Mutational analysis of a minibinder against a MerR family regulator

The target is a MerR family DNA-binding transcriptional regulator from Micromonosporaceae, possibly a single domain of it.

Target sequence: MDISTEERGLSVGEAAARVGLTTYTLRWYEQEGLVAPVGRDSAGRRRYTESDVNWLVLLTRLRRTGMPVRDMRRYAELARLGDRTLGARRALFEAHRARVLARMAELTEDLEVLDHKIDIYRRAEEEQA

Starting binder sequence: MSIPEEILEKAKKVFEEEMKELNEEKKVVRELIEIAEEEVDKTGSETIRRILKLLEAIEGVILDKQMKLLEILDELVKIVKEAQ

A model of the two together, with the target as the first chain:
């Protein structure tokens, strides 16, 4: 029988340190259904697997894209149901991609306003010379 | 205790108070959502269905606020640890 450190898992503190989060954040993730209930050892202590850690990393990446928490929660719910939800999970990411693109278009318009104002003041400074 | 550690400890208190208040608000909103869901199931009311969508939007705002507070605390802890 081959037992590795990876199979023993990580404590909540070790998992938090690994992904750069606080234990408060990991507890909140469990509370809100962003992570599946974490496995426990024979003493009842939480043991985070490498799969759990990889999931946490994915959540942080999704949040960087501006994904709302309720959509992240929906994604986690679908993922726990297995392969029957592949289409629904793809559709969820496609919808979010569209929201990101719409936000990019808004930012482009915002830059046009800023560029105009910057040009106004640049010209005004040149006229004071 | 250093000034960064003192600031962190006071910020944690503010954070904990805010998270507690947001949890209470979230509980109230969830109860309203359940009431609205039952009424939609019972009556099919389009007015209640529109209200339900707004209640769900309120819950979403609360969740995003909680996530933002957590992200700020996570970053503050990193900065204080790096200063040590």
């Amino acid at each position: 029988m081959d037992i590795s450190t990876e199979e023993r898992g990580l404590s909540v503190g070790e998992a938090a340190a690994r992904v750069g989060l606080t234990t408060y954040t990991l507890r909140w993730y469990e509370q809100e259904g962003l992570v599946a209930p974490v496995g426990r050892d024979s003493a009842g202590r939480r043991r985070y697997t490498e799969s759990d850690v990889n999931w946490l990393v994915l959540l942080t990446r999704l949040r960087r894209t501006g994904m709302p928490v309720r959509d992240m929660r929906r994604y986690a719910e679908l993922a726990r149901l297995g392969d029957r939800t592949l289409g629904a999970r793809r559709a969820l990411f496609e919808a979010h991609r569209a929201r990101v693109l719409a936000r990019m278009a808004e930012l482009t318009e915002d830059l046009e306003v800023l560029d105009h104002k910057i040009d106004i003041y640049r010209r005004a400074e040149e006229e004071q010379a | 205790m250093s000034i960064p550690e003192e600031i962190l400890e006071k910020a944690k208190k503010v954070f904990e108070e805010e998270m507690k208040e947001l949890n209470e608000e979230k509980k109230v909103v969830r109860e309203l959502i359940e009431i609205a869901e039952e009424e939609v199931d019972k009556t099919g009311s389009e007015t209640i269905r529109r209200i339900l969508k707004l209640l769900e939007a309120i819950e979403g705002v609360i969740l995003d606020k909680q996530m933002k507070l957590l992200e700020i605390l996570d970053e503050l802890v990193k900065i204080v640890k790096e200063a040590q």

All structures and binding effects described here come from computation rather than experiment.

The first mutant changes binder Met67 to Ser and Asp74 to Leu, and its predicted affinity is far lower than that of the starting sequence. Met67 lies against target Trp28, Tyr29, Arg63, Val69 and Met72, while Asp74 hydrogen bonds to target Thr22 and Thr25. The mutant cannot be placed reliably, but serine is probably too small to fill the methionine site, and a leucine side chain cannot form hydrogen bonds. The starting binder remains the parent sequence, on which mutants are built until one surpasses it.

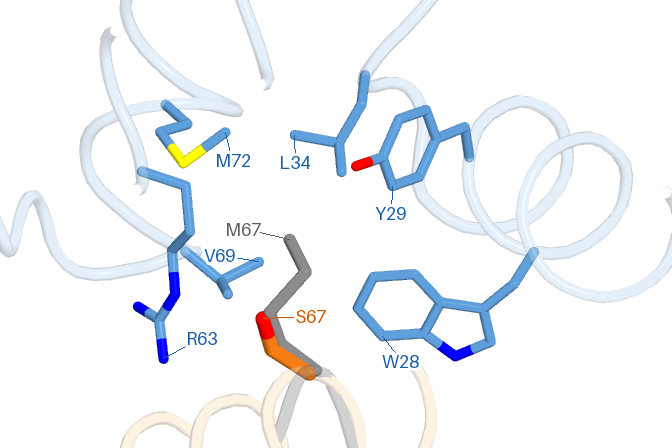
Met67 to Ser, overlaid on the parent pose, with the old side chain gray, the new one orange and target residues, including Trp28, Tyr29 and Val69, blue. Here and below, any dashes link polar atoms that lie close in one sampled model; only those that persist from model to model count as bonds in the text.

Mutating Glu56 to Thr, Asp64 to Glu and Glu71 to Pro is predicted to be tolerated, without a gain that would displace the parent sequence. Glu64 preserves the salt bridge to target Arg63 and the hydrogen bond to the backbone of target Val69. Position 56 loses its backbone hydrogen bond to target Arg70, and position 71 its salt bridge to Arg63. New contacts elsewhere, including binder Arg30 with target Glu32, may compensate.

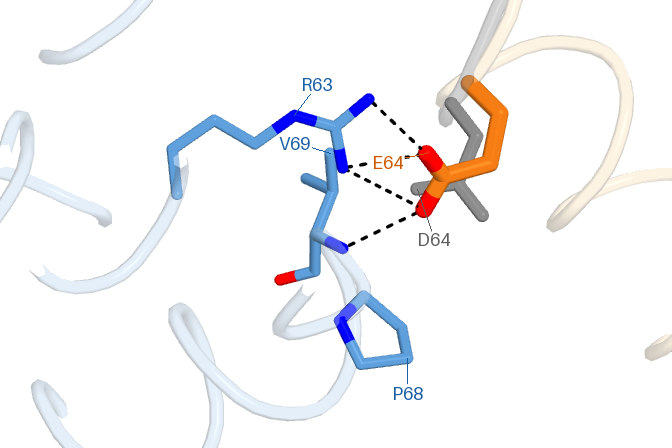
Asp64 to Glu beside target Arg63, Pro68 and Val69.

The combination of Asn23 to Trp, Leu63 to Lys and Gln66 to Leu is predicted to be severely damaging. Asn23 only grazes the target, but Leu63 rests against target Glu32 and Val69, and Gln66 hydrogen bonds to target Trp28. No dependable complex emerges, so the cost of burying a charge and removing that bond can only be inferred.

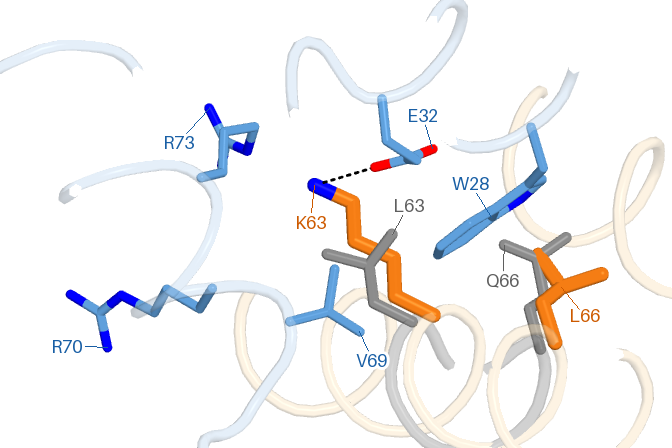
Leu63 to Lys and Gln66 to Leu with target Trp28, Glu32 and Val69.

A mutant carrying Glu56 to Asp, Leu70 to Asp and Val77 to Glu is far inferior by the score. In the parent sequence, Leu70 covers target Tyr24, Thr25 and Trp28, and Val77 touches target Thr22. The new binding geometry is uncertain, but carboxylates are probably poor replacements for this nonpolar packing.

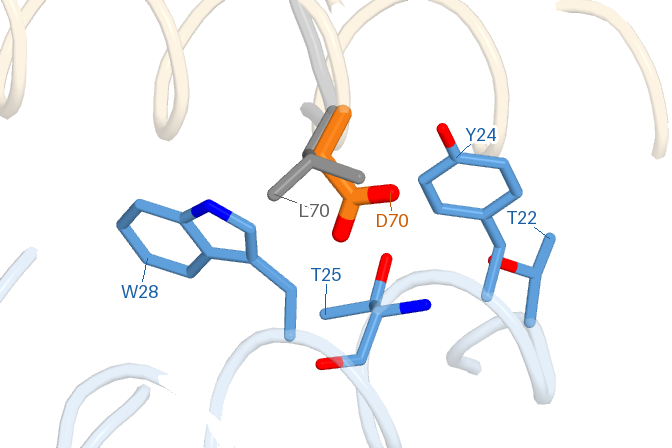
Leu70 to Asp, overlaid on the parent pose, with target Tyr24, Thr25 and Trp28.

With Met19 to Arg, Leu63 to Val and Leu70 to Tyr, predicted affinity is lower. Arg19 gives up the methionine's faint contact with target Tyr24 and Trp28, and the shorter Val63 reaches target Val69 but no longer Glu32. Tyr70 keeps the leucine's partners. Binder Glu59 also ends up near target Glu32, so repulsion may add to thinner packing.

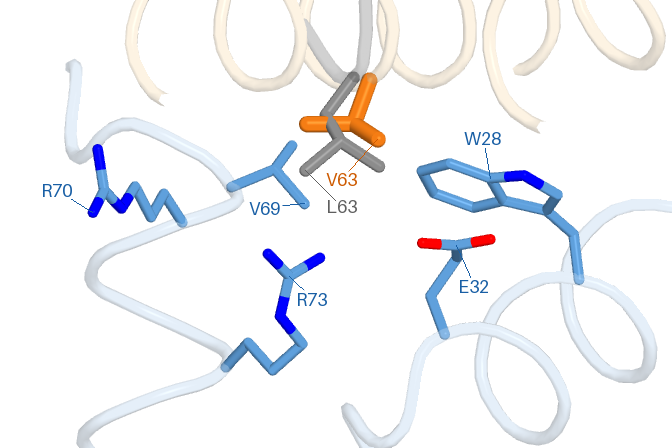
Leu63 to Val among target Trp28, Glu32 and Val69.

Changing Phe15 to Ile and Asp64 to Glu is predicted to be advantageous, and this mutant becomes the parent sequence. The longer Glu64 keeps its bonds to target Arg63 and Val69 and also touches Pro68. Position 15 loses contact with target Tyr24, but binder Met19 now settles against both that ring and target Trp28. Binder Arg30 pairs with target Glu32, while Leu70 leaves target Thr25. Either mutation could be responsible, and Glu64 brings no net gain in its earlier combination.

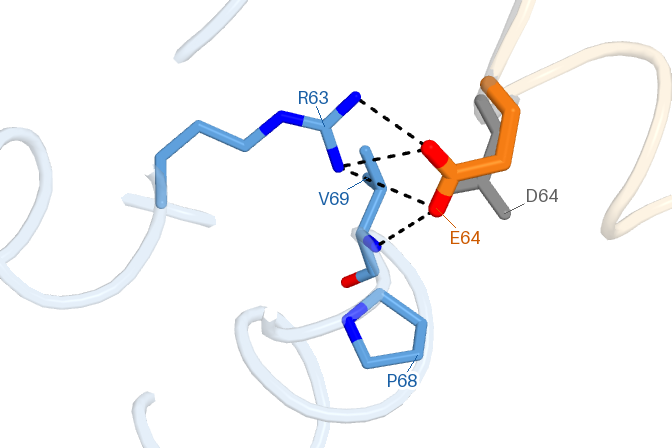
Asp64 to Glu with target Arg63, Pro68 and Val69.

The mutant with Met19 to Gln and Lys26 to Asn is inferior to the new parent sequence by the score. Gln19 retains target Tyr24 but loses Trp28, and the short, neutral Asn26 cannot reproduce the lysine's salt bridge to target Glu32. Both losses plausibly contribute.

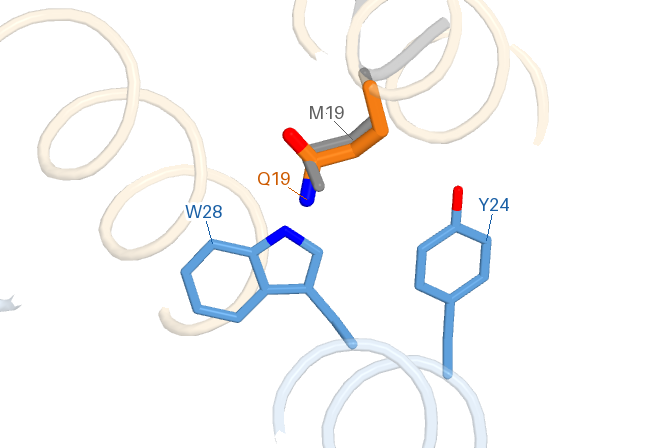
Met19 to Gln beside target Tyr24 and Trp28.

Introducing Met19 to Tyr, Glu59 to Arg and Val77 to His lowers predicted affinity sharply. Glu59 forms a salt bridge with target Arg73, whereas Arg59 brings a positive charge beside it. Arg59 does pair with target Glu32, but binder Arg30 loses that same partner. Tyr19 contacts target Trp28 without Tyr24, and His77 still touches target Thr22. The charge reversal is a likely cause, although it is not tested alone.

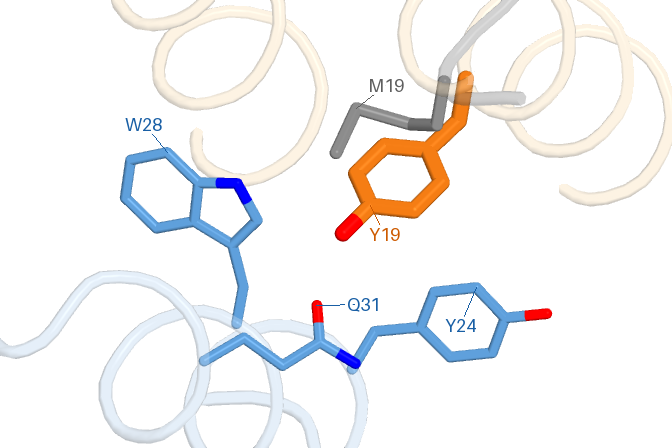
Met19 to Tyr near target Tyr24, Trp28 and Gln31.

The pair Glu56 to Arg and Glu64 to Val is predicted to be damaging. Valine has no carboxylate to offer target Arg63 or the Val69 backbone, and it drops out of the interface. At position 56, a backbone hydrogen bond to target Arg70 gives way to contact between like charges. Binder Glu59 also loses its bridge to target Arg73, suggesting a poorer match to this basic surface.

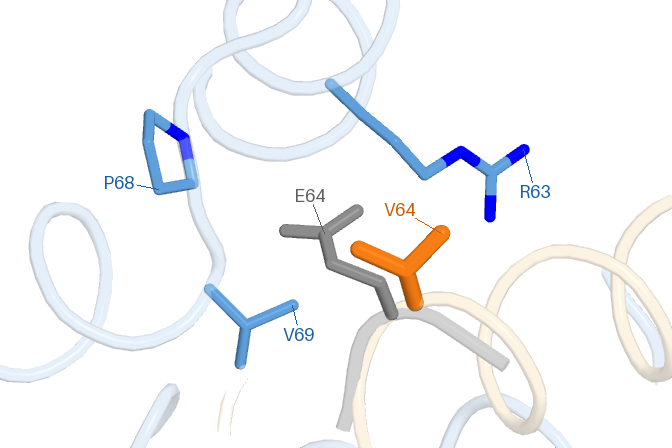
Glu64 to Val beside target Arg63, Pro68 and Val69.

For Lys26 to Glu, Leu70 to Asp and Leu73 to His, predicted affinity is much lower. With no trustworthy model of the complex, the explanation rests on the old contacts. Glu26 would face target Glu32 where lysine forms a salt bridge, and Asp70 would put a charge against target Tyr24 and Trp28. Leu73 only brushes target Thr22 and has less to lose.

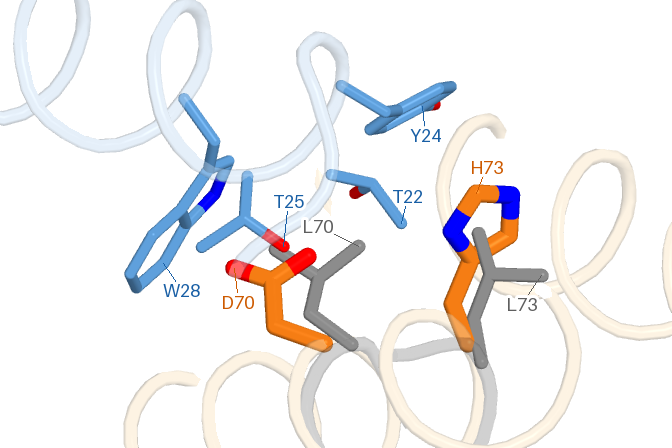
Leu70 to Asp and Leu73 to His, overlaid on the parent pose, with target Thr22, Tyr24 and Trp28.

The mutant combining Leu54 to Ala, Lys68 to Arg and Leu73 to Tyr is superior by the score, and all three mutations enter the parent sequence. The larger Tyr73 lies against target Thr22, which the leucine scarcely reaches. Positions 54 and 68 make no lasting target contact before or after. Added packing is the visible explanation, but effects on the binder's own helix cannot be excluded.

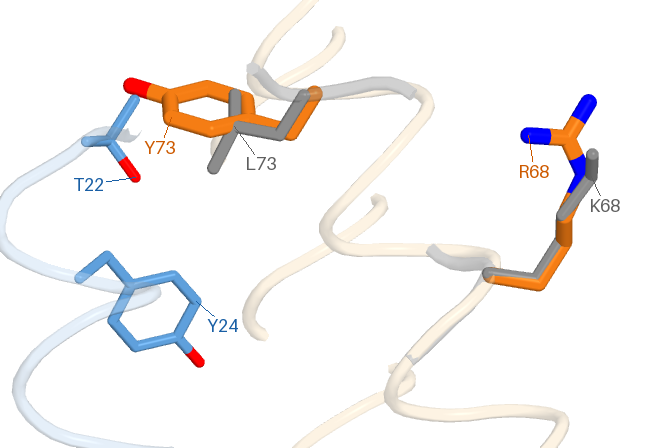
Leu73 to Tyr and Lys68 to Arg, with target Thr22 and Tyr24.

Together, Glu25 to Pro, Glu34 to Ala and Asp74 to Asn are predicted to be tolerated, leaving the parent sequence in place. Positions 25 and 34 do not engage the target. Asn74 has nearly the shape of aspartate and still hydrogen bonds to target Thr22 and Thr25, which suggests that a charge is not essential here.

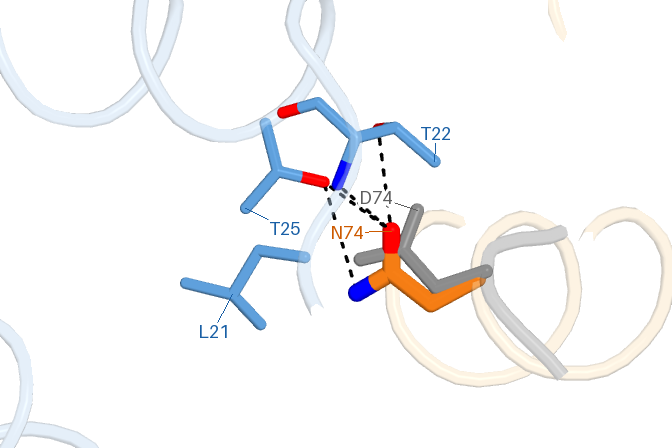
Asp74 to Asn beside target Leu21, Thr22 and Thr25.

Mutating Ile3 to Leu and Glu18 to Leu leaves predicted affinity about the same, and neither change is kept. Neither position has a persistent target contact in either form. Binder Glu59 loses a salt bridge to target Arg70, apparently at little cost.

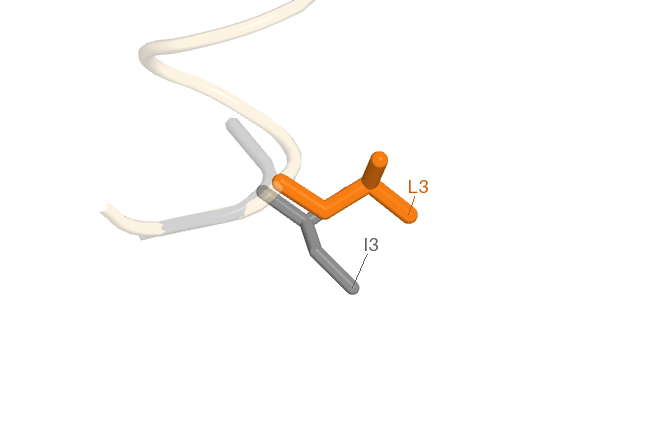
Ile3 to Leu, with no target residue near enough to draw.

The set Lys10 to Glu, Lys53 to Glu and Asp74 to Asn is predicted to be damaging. Here Asn74 bonds to the backbone of target Gly20 and still touches Thr22, but the hydrogen bonds to Thr22 and Thr25 disappear. Since asparagine is tolerated in another combination, its effect may depend on context. The two charge reversals make no steady contact but could act through the binder's stability or overall charge.

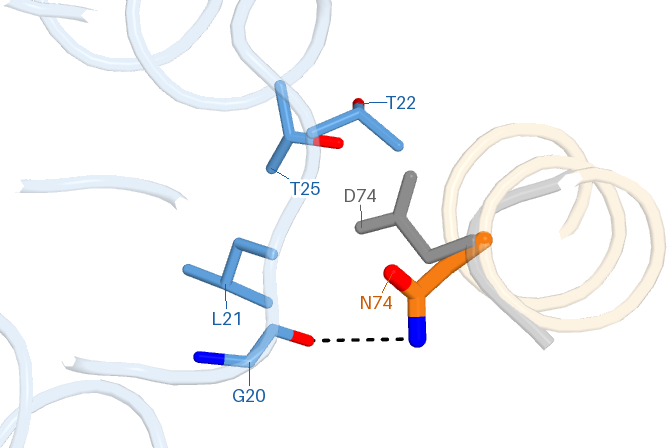
Asp74 to Asn with target Gly20, Leu21, Thr22 and Thr25.

A mutant with Lys53 to Glu, Met67 to Gln and Tyr73 to Ile is greatly inferior by the score. Gln67 stays against target Trp28, Arg63 and Val69 and hydrogen bonds to Tyr29, but that bond may not repay the burial of a polar amide in a largely hydrophobic site. Ile73 also surrenders most of the tyrosine's contact with target Thr22.

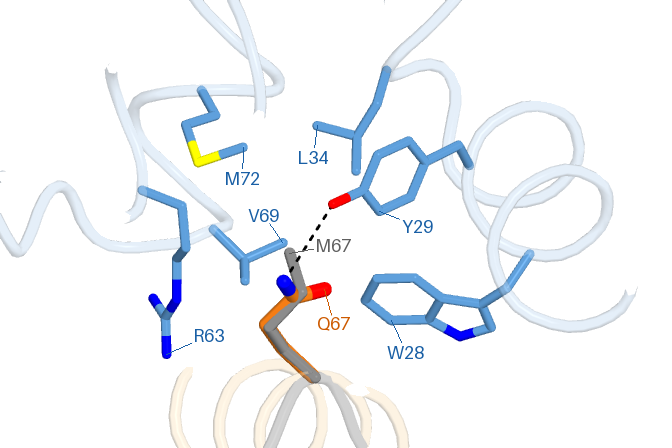
Met67 to Gln among target Trp28, Tyr29, Arg63 and Val69.

Reverting Glu64 to Asp and Tyr73 to Leu gives lower predicted affinity. Local contacts explain little, since Asp64 still bonds to target Arg63 and Val69 and Leu73 touches target Thr22. Elsewhere, binder Arg30, Glu59 and Leu63 lose contact with target Glu32, Arg70 and Trp28, respectively, perhaps through a small shift in seating. At least one of the two larger side chains evidently helps.

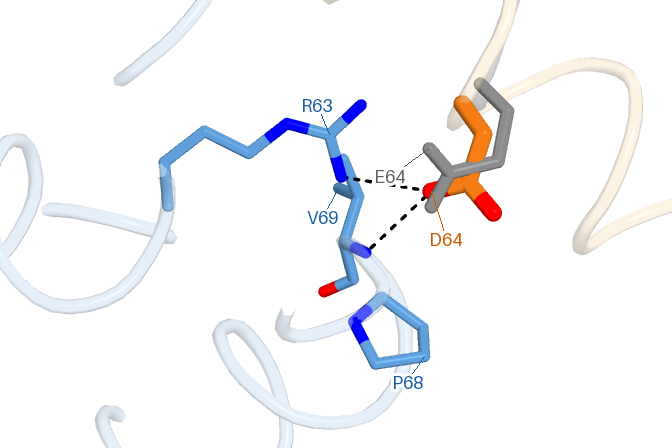
Glu64 to Asp beside target Arg63, Pro68 and Val69.

The best design overall carries Phe15 to Ile, Leu54 to Ala, Asp64 to Glu, Lys68 to Arg and Leu73 to Tyr. It is far superior to the starting binder by the score, and its interface is modelled with confidence.

Final binder sequence: MSIPEEILEKAKKVIEEEMKELNEEKKVVRELIEIAEEEVDKTGSETIRRILKALEAIEGVILEKQMRLLEIYDELVKIVKEAQ

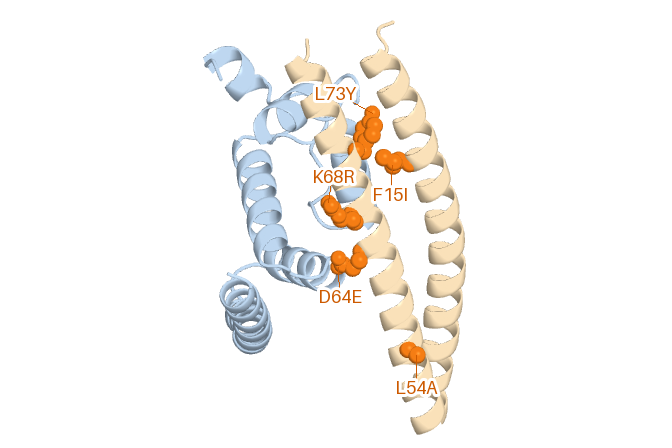
The final complex, with the target pale blue, the binder pale orange and side chains that differ from the start as orange spheres.

The predictions favor a hydrophobic center on the binder's second helix, where Leu63, Met67 and Leu70 cover target Tyr24, Trp28, Tyr29 and Val69, supported by Met19 from the first helix and a hydrogen bond from Gln66 to target Trp28. Around it they favor complementary charges: glutamates at 59 and 64 for target Arg70, Arg73 and Arg63, and basic residues at 26 and 30 for target Glu32. The salt bridge from binder Glu71 appears more dispensable. Near target Thr22 and Thr25, the preferred arrangement is a short hydrogen-bonding side chain at 74, most dependably aspartate, with Tyr73 and Val77 packing alongside. Although every mutation is assessed in combination, the predictions argue against polar or charged residues at 63, 67 and 70, nonpolar replacements at 64 and 74, and charge reversals at 26, 56 and 59.